Engineer: The target is a bacterial HxlR family transcriptional regulator, or possibly one domain of it: MHCISYVNCTIGYPGAMPSPGETWPECGVARFLTLLDGPWATLIVRELLHGPLRFSELKDALPGVSAHTLTNRLRRFETYGIVTRSVYAEVPPRVVYELTEVGQGLSVVLDAMNTWALSVPRATGDDAVPLASSCDPAPPVRAV

The starting design is a 79-residue minibinder: SEERRRIARMISEQDAEIDRIMAEYDERKAAIEARMAEEGATEETRAELHRADVEHNRELIPAVDILTELLEEEAALNQ

This is the structural model for those sequences.
């Protein structure tokens, strides 16, 4: 059923509020938030858009991500067909994580998200918290 | 062949082991966080969470490395 993208995605237009007692229709944005929730999901995709990576390389590229979070997200992405484990038939063979064709489609989405997010004005004064600088990773839990 | 079946079994067992490691940590972390919510984030509960994270990484990272090596061995058999 294709009605979400055509009829039911008028959310956000002025004066397009639903009547009391009506629910907002399910749409692709809601589905996106279910599939790619949390801060690490989209960052993992962003790194893999640069090319396939081994698990350790991906973890190193994402300072502050735990091995637990990374393992969980990659297994979830495999389940949904966003990421696959690929084998490069070089000598020796390499096993890497790679975006599928479905996963590659997120490139356009992430570009739009980045452009919009960078356009949001920064807060000023004592309440200002710059988005990037306030997200500096805490010192990692030391792995031996 | 027998070697391919052996490697496939080892991969399946390693996947299950990783699932066990992750589930055990989730349970341990949830218990520590529940105490922090009731008692506040004391130095003792912060240290306990830190130790849990360190011990988990020490167990999980080698387990993922083992899985990666098994997958590479399987790929070599198919060449």
């Amino acid at each position: 059923m294709h009605c979400i993208s055509y009829v039911n995605c008028t959310i956000g237009y002025p004066g397009a509020m639903p009547s009391p007692g009506e629910t907002w229709p399910e749409c692709g944005v809601a589905r996106f938030l279910t599939l790619l929730d949390g801060p690490w999901a989209t960052l993992i995709v962003r790194e893999l858009l640069h090319g396939p990576l081994r698990f350790s390389e991906l973890k190193d590229a994402l300072p502050g991500v735990s091995a637990h979070t990374l393992t969980n997200r990659l297994r979830r992405f495999e389940t949904y067909g966003i990421v696959t484990r690929s084998v490069y038939a070089e000598v020796p063979p390499r096993v890497v994580y790679e975006l599928t064709e479905v996963g590659q489609g997120l490139s356009v989405v992430l570009d739009a998200m980045n452009t919009w997010a960078l356009s949001v004005p920064r807060a000023t004064g004592d309440d200002a918290v710059p988005l990037a600088s306030s997200c500096d990773p805490a010192p990692p839990v030391r792995a031996v | 062949s027998e070697e391919r079946r052996r490697i496939a079994r080892m991969i399946s067992e390693q996947d299950a082991e990783i699932d066990r490691i992750m589930a055990e940590y989730d349970e341990r972390k949830a218990a520590i966080e529940a105490r922090m919510a009731e008692e506040g984030a004391t130095e003792e509960t912060r240290a306990e969470l830190h130790r849990a994270d360190v011990e988990h990484n020490r167990e999980l990272i080698p387990a993922v490395d083992i899985l990666t090596e098994l997958l590479e061995e399987e790929a070599a058999l198919n060449q």

Where do they meet?

Analyst: Two binder helices lie across a site built from helices, strands and loops. On the binder's first helix, D15 forms a salt bridge with target R75, while M22, Y25 and D26 gather around target H68. On the second, H56 hydrogen-bonds to that histidine, L60 and I61 cover target A67, and V64 meets target F55. Farther along, binder L71, E72 and A75 rest on a patch formed by target R85, V87, P93 and V95. All structures and binding effects here come from computation rather than measurement.

Engineer: Is predicted binding preserved, improved or reduced following E72->I in the binder?

Analyst: Improved, so I72 enters the baseline. The glutamate lies against target V95, whereas isoleucine reaches both V95 and P93. A hydrocarbon side chain probably suits these nonpolar neighbours better than a carboxylate does. Elsewhere, binder T68 gains contact with target V95, and binder D15 adds a backbone hydrogen bond to target R75.

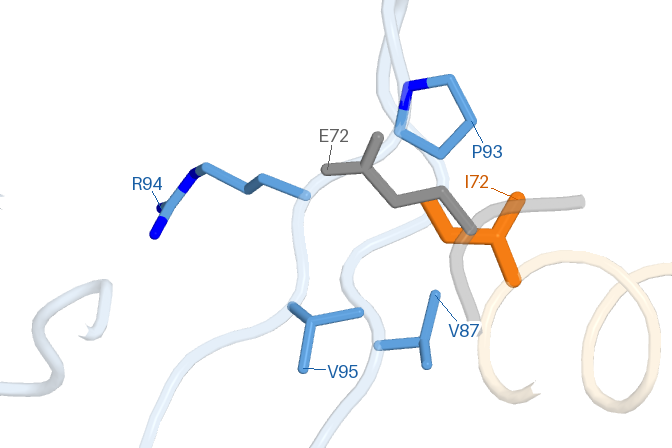
E72->I beside target V87, P93, R94 and V95, with the old side chain gray, the new one orange and target residues blue. The close-ups each come from a single predicted structure, whose polar contacts are dashed; a bond that most other predictions lack is treated as absent in the text.

Engineer: Y25->M/L60->W/A75->P: keep or toss?

Analyst: Toss; predicted binding is far worse. In the baseline, binder Y25 leans on target H68, L60 on A67 and H68, and A75 on V87. The variant cannot be placed reliably, so its contacts are unknown. Tryptophan may crowd the site and proline may disrupt the helix, but the three mutations cannot be separated.

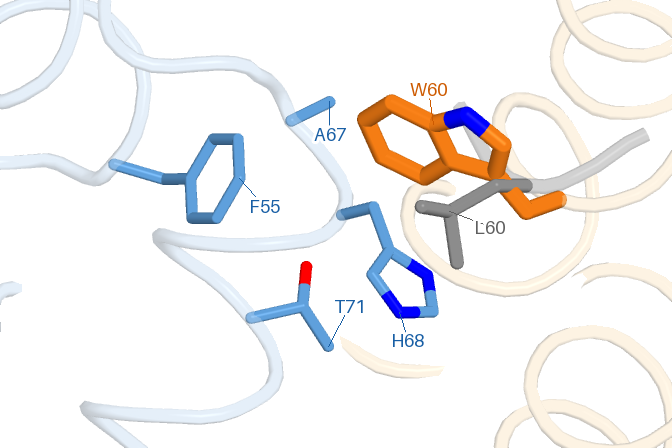
L60->W near target F55, A67, H68 and T71, with the variant laid onto the earlier design's pose.

Engineer: Would you expect M22->N/T68->V/I72->Y to help the binder engage?

Analyst: No, it should hinder engagement severely, and the predicted arrangement becomes uncertain. Binder M22 normally spans target H68, T71 and N72, while binder T68 and I72 share target V95. A short, polar asparagine might not replace methionine's reach, and tyrosine might be too bulky at 72, though neither is tested alone.

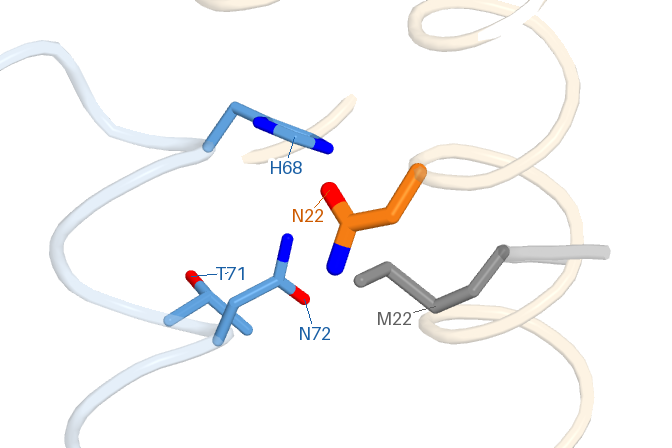
M22->N near target H68, T71 and N72.

Engineer: What happens to predicted binding with D15->T?

Analyst: It is reduced. In this baseline, binder D15 forms salt bridges with target R75 and R85, plus the backbone hydrogen bond to R75. Threonine only grazes R75. Its short, branched side chain seems poorly shaped to bring a polar group to the arginines.

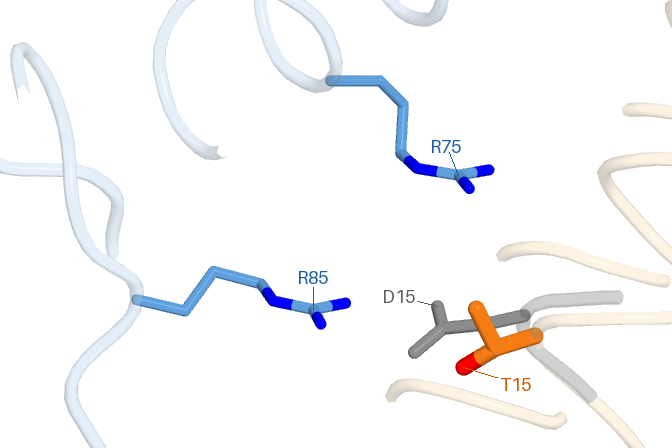
D15->T beside target R75 and R85.

Engineer: Do we keep or toss L60->M/T68->D/N78->S?

Analyst: Toss; modelled binding falls sharply. The mutations touch binder L60, which covers target A67 and H68, binder T68, which meets target V95, and binder N78, which has no stable partner. With no trustworthy placement for the variant, the contacts cannot tell us which is responsible.

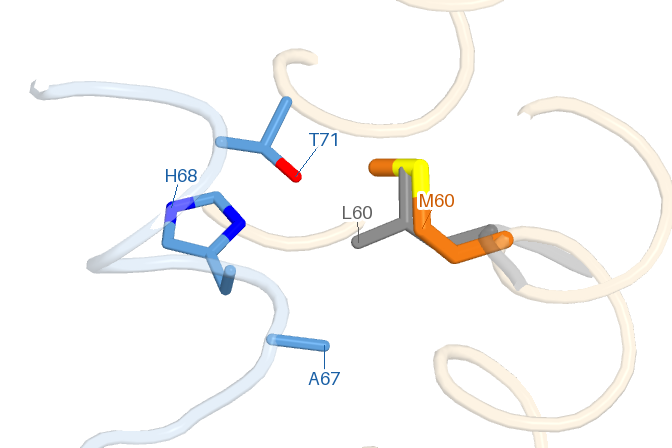
L60->M near target A67, H68 and T71, with the variant laid onto the earlier design's pose.

Engineer: Should I72->V help?

Analyst: No, it is expected to hinder engagement. Isoleucine sits firmly against target P93 and V95, while valine, one carbon smaller, hardly reaches either. Being nonpolar is apparently not enough here; the side chain also has to span the gap.

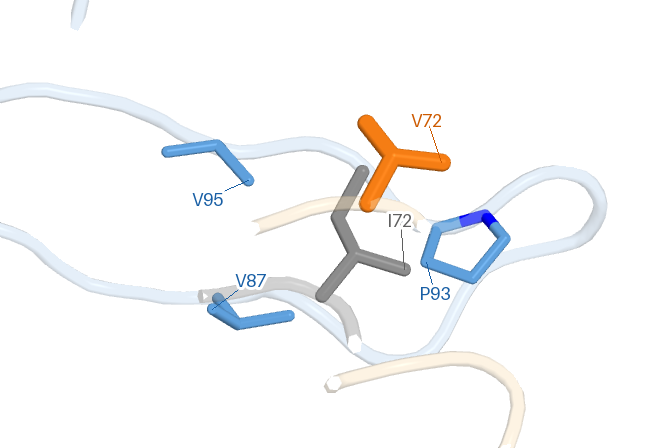
I72->V beside target V87, P93 and V95.

Engineer: Does A75->F preserve, improve or reduce binding?

Analyst: It improves predicted binding, and F75 joins the baseline. Alanine, near the end of the binder's second helix, contacts only target V87. Phenylalanine retains that contact and extends to A89 and P93, plausibly burying nonpolar surface that a methyl group leaves exposed.

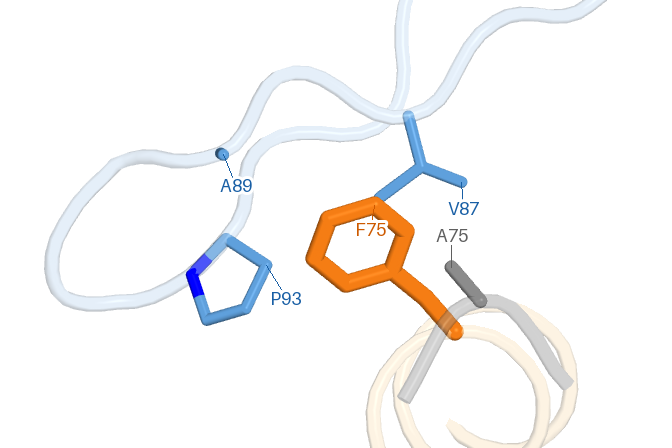
A75->F beside target V87, A89 and P93.

Engineer: And T68->D by itself, keep or toss?

Analyst: Keep; computed binding improves, so D68 carries forward. Threonine and aspartate both lie against target V95, and the contacts do not explain the gain. Target R85 is nearby and could favor a negative charge, but no salt bridge appears. The result suggests that the earlier loss with L60->M/T68->D/N78->S comes from the other mutations or from the combination.

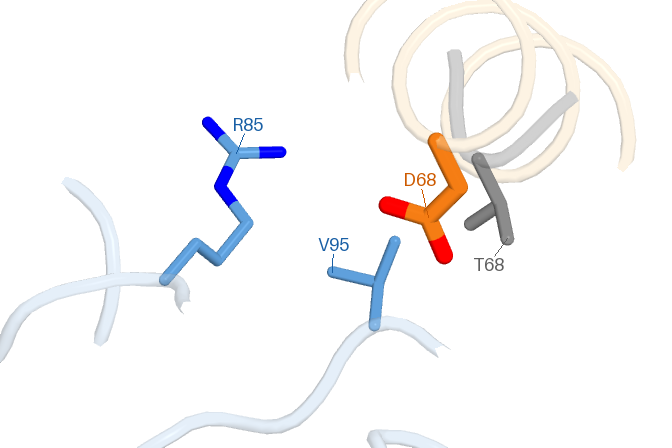
T68->D beside target R85 and V95.

Engineer: Would you expect S12->R/N57->D/P62->R to help?

Analyst: Yes, it should, and all three enter the baseline. Binder N57 only brushes target A67, whereas D57 hydrogen-bonds to the A67 backbone and forms a salt bridge with target K59. Binder I61 also gains contact with K59, while L60 loses target T71. Positions 12 and 62 have no lasting target contact before or after. The new charge pair is an attractive explanation, but removing a proline from the second helix could matter too, and this step isolates neither.

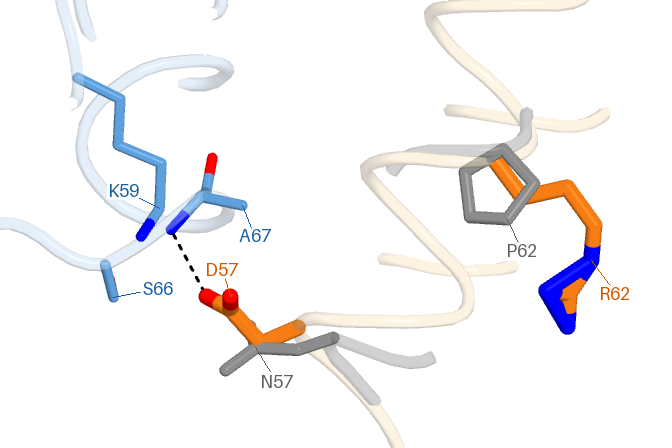
N57->D and P62->R with target K59, S66 and A67, the old binder laid onto the new pose.

Engineer: Is binding preserved, improved or reduced following D68->Y?

Analyst: Reduced, in the prediction. Where aspartate meets only target V95, tyrosine contacts F55, V95 and Y97 and hydrogen-bonds to Y97. However, binder D57 and I61 both lose target K59, and binder V64 loses target F55. The large ring may win its local contacts by displacing the rest of the helix.

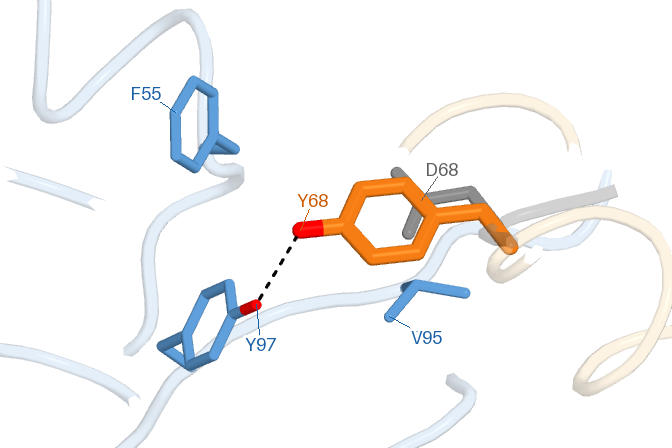
D68->Y beside target F55, V95 and Y97.

Engineer: D15->N: keep or toss, binding-wise?

Analyst: Either; predicted binding is about the same, and the baseline retains D15. The salt bridge with target R75 gives way to side-chain and backbone hydrogen bonds with that arginine. Set beside threonine, this suggests that a polar group able to reach the arginine matters more than the charge itself.

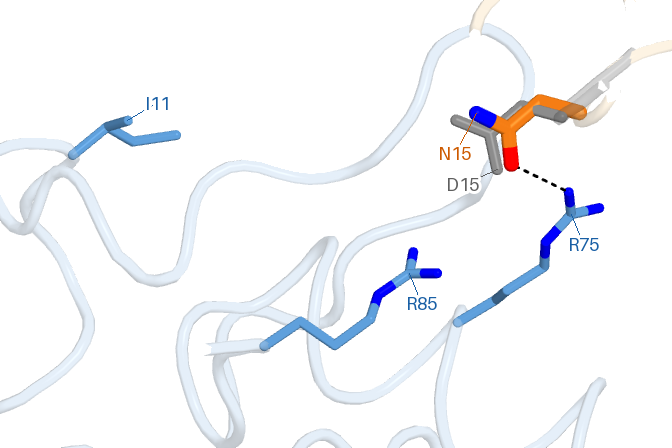
D15->N with target I11, R75 and R85.

Engineer: Is F75->L likely to help engagement?

Analyst: No, modelled engagement seems essentially unaffected, so F75 stays. In the current baseline the ring covers target V87 and A89, and leucine covers the same pair. The position appears to need nonpolar bulk without requiring an aromatic ring.

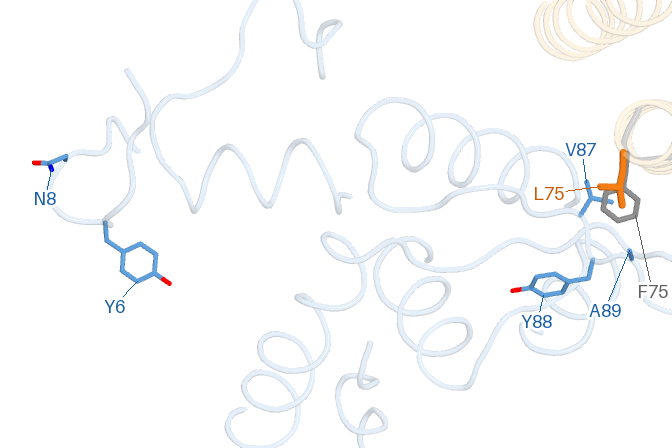
F75->L with target Y6, N8, V87, Y88 and A89.

Engineer: How does binding respond to D15->E/I61->T/F75->L?

Analyst: It is predicted to be roughly preserved, and the baseline is unchanged. The longer glutamate moves the salt bridge from target R75 to R85. Threonine at 61 only skims target K59 and A67, both of which isoleucine contacts well, and L75 again covers target V87 and A89. The set is tolerated, although a gain at one position could mask a loss at another.

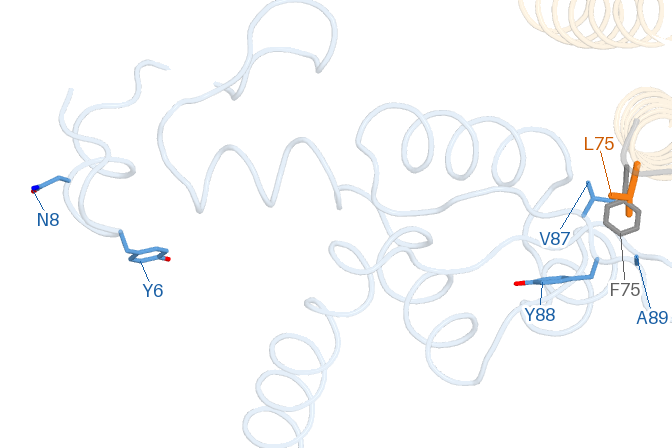
F75->L, one of this step's mutations, near target V87, Y88 and A89.

Engineer: Keep or toss D26->Q/F75->A/Q79->S?

Analyst: Toss; expected binding is much worse. Glutamine at 26 retains the hydrogen bond to target H68 and also rests against it. Alanine at 75 holds target V87 but gives up A89, and neither residue at the binder's tip, position 79, has a steady partner. Undoing the earlier A75->F gain probably contributes, but it cannot be assigned the whole drop.

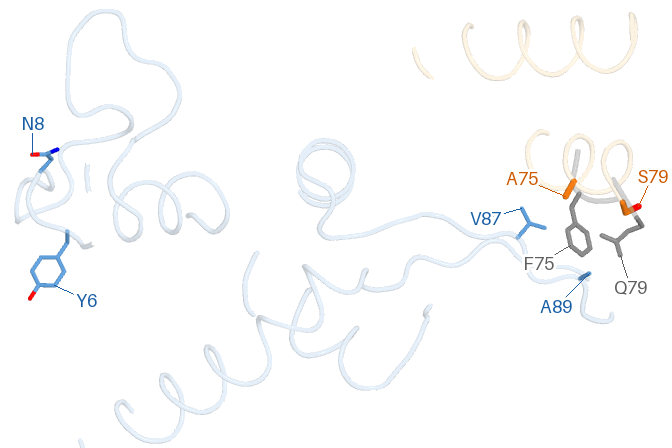
F75->A and Q79->S with target Y6, N8, V87 and A89.

Engineer: Would you expect H50->R to help?

Analyst: No, predicted engagement hardly changes, and H50 remains. This position on the binder's second helix makes no sustained target contact as either histidine or arginine, so the added positive charge has no evident partner.

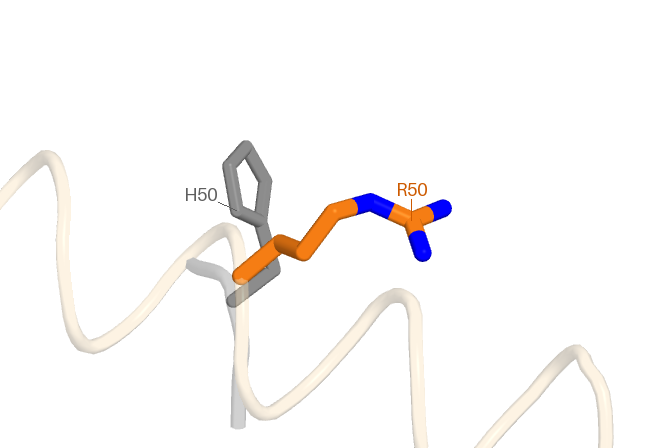
H50->R, with no target residue close enough to be drawn.

Engineer: Is binding preserved, improved or reduced following D53->N/D57->A/D68->V?

Analyst: Greatly reduced, according to the model, so the baseline stands. Alanine at 57 loses both the salt bridge to target K59 and the hydrogen bond to the A67 backbone. Binder I61 loses K59 as well, while L60 regains target T71. Valine at 68 still meets target V95, and position 53 stays clear of the target. The lost D57 contacts are the most visible damage, but three negative charges disappear together, including the one introduced by T68->D.

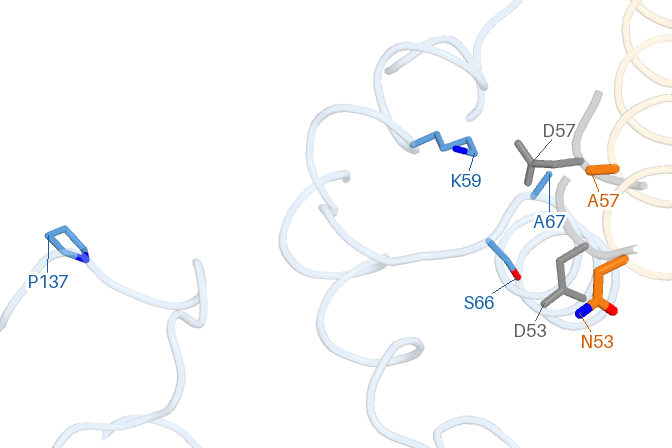
D57->A and D53->N with target K59, S66, A67 and P137.

Engineer: Which design comes out best overall?

Analyst: The one carrying S12->R/N57->D/P62->R/T68->D/E72->I/A75->F. It is predicted to bind far better than the starting design, with a confidently modelled interface.

Its sequence is: SEERRRIARMIREQDAEIDRIMAEYDERKAAIEARMAEEGATEETRAELHRADVEHDRELIRAVDILDELLIEEFALNQ

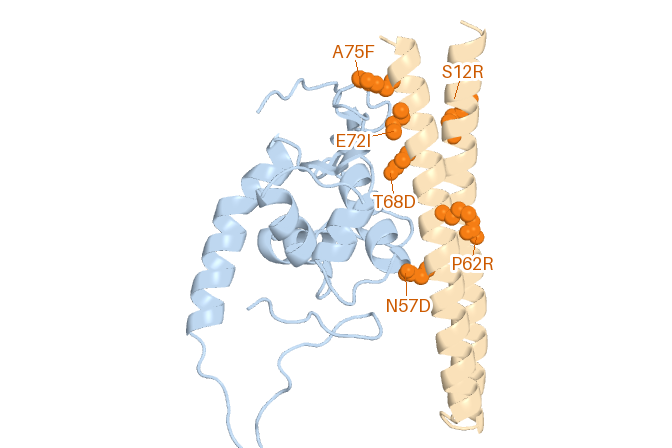
The whole final complex, with the target pale blue, the binder pale orange and side chains that differ from the start as orange spheres.

Engineer: So what does this target want from a binder?

Analyst: The predictions favor nonpolar side chains of sufficient reach over the target's V87, A89, P93 and V95. That means isoleucine at binder 72 and phenylalanine or leucine at 75, alongside L71. Binder 68 does best with aspartate among the residues tried, for reasons the contacts leave open.

Around target A67 and H68, the best design retains M22, Y25, D26, H56 and L60, with V64 against target F55, though none is tested alone. Binder D57 pairs with target K59 and the A67 backbone, and is favored as part of a group of mutations. Binder 15 suits a polar side chain that reaches the target's arginines: aspartate, asparagine or, in combination, glutamate. Binder I18 and D19 also engage target R75.

The predictions argue against threonine at 15, tyrosine at 68, valine or glutamate at 72, alanine at 75, and removing the acids at 53, 57 and 68 together. Extra contacts at one position appear worthwhile only when the rest of the helix keeps its own.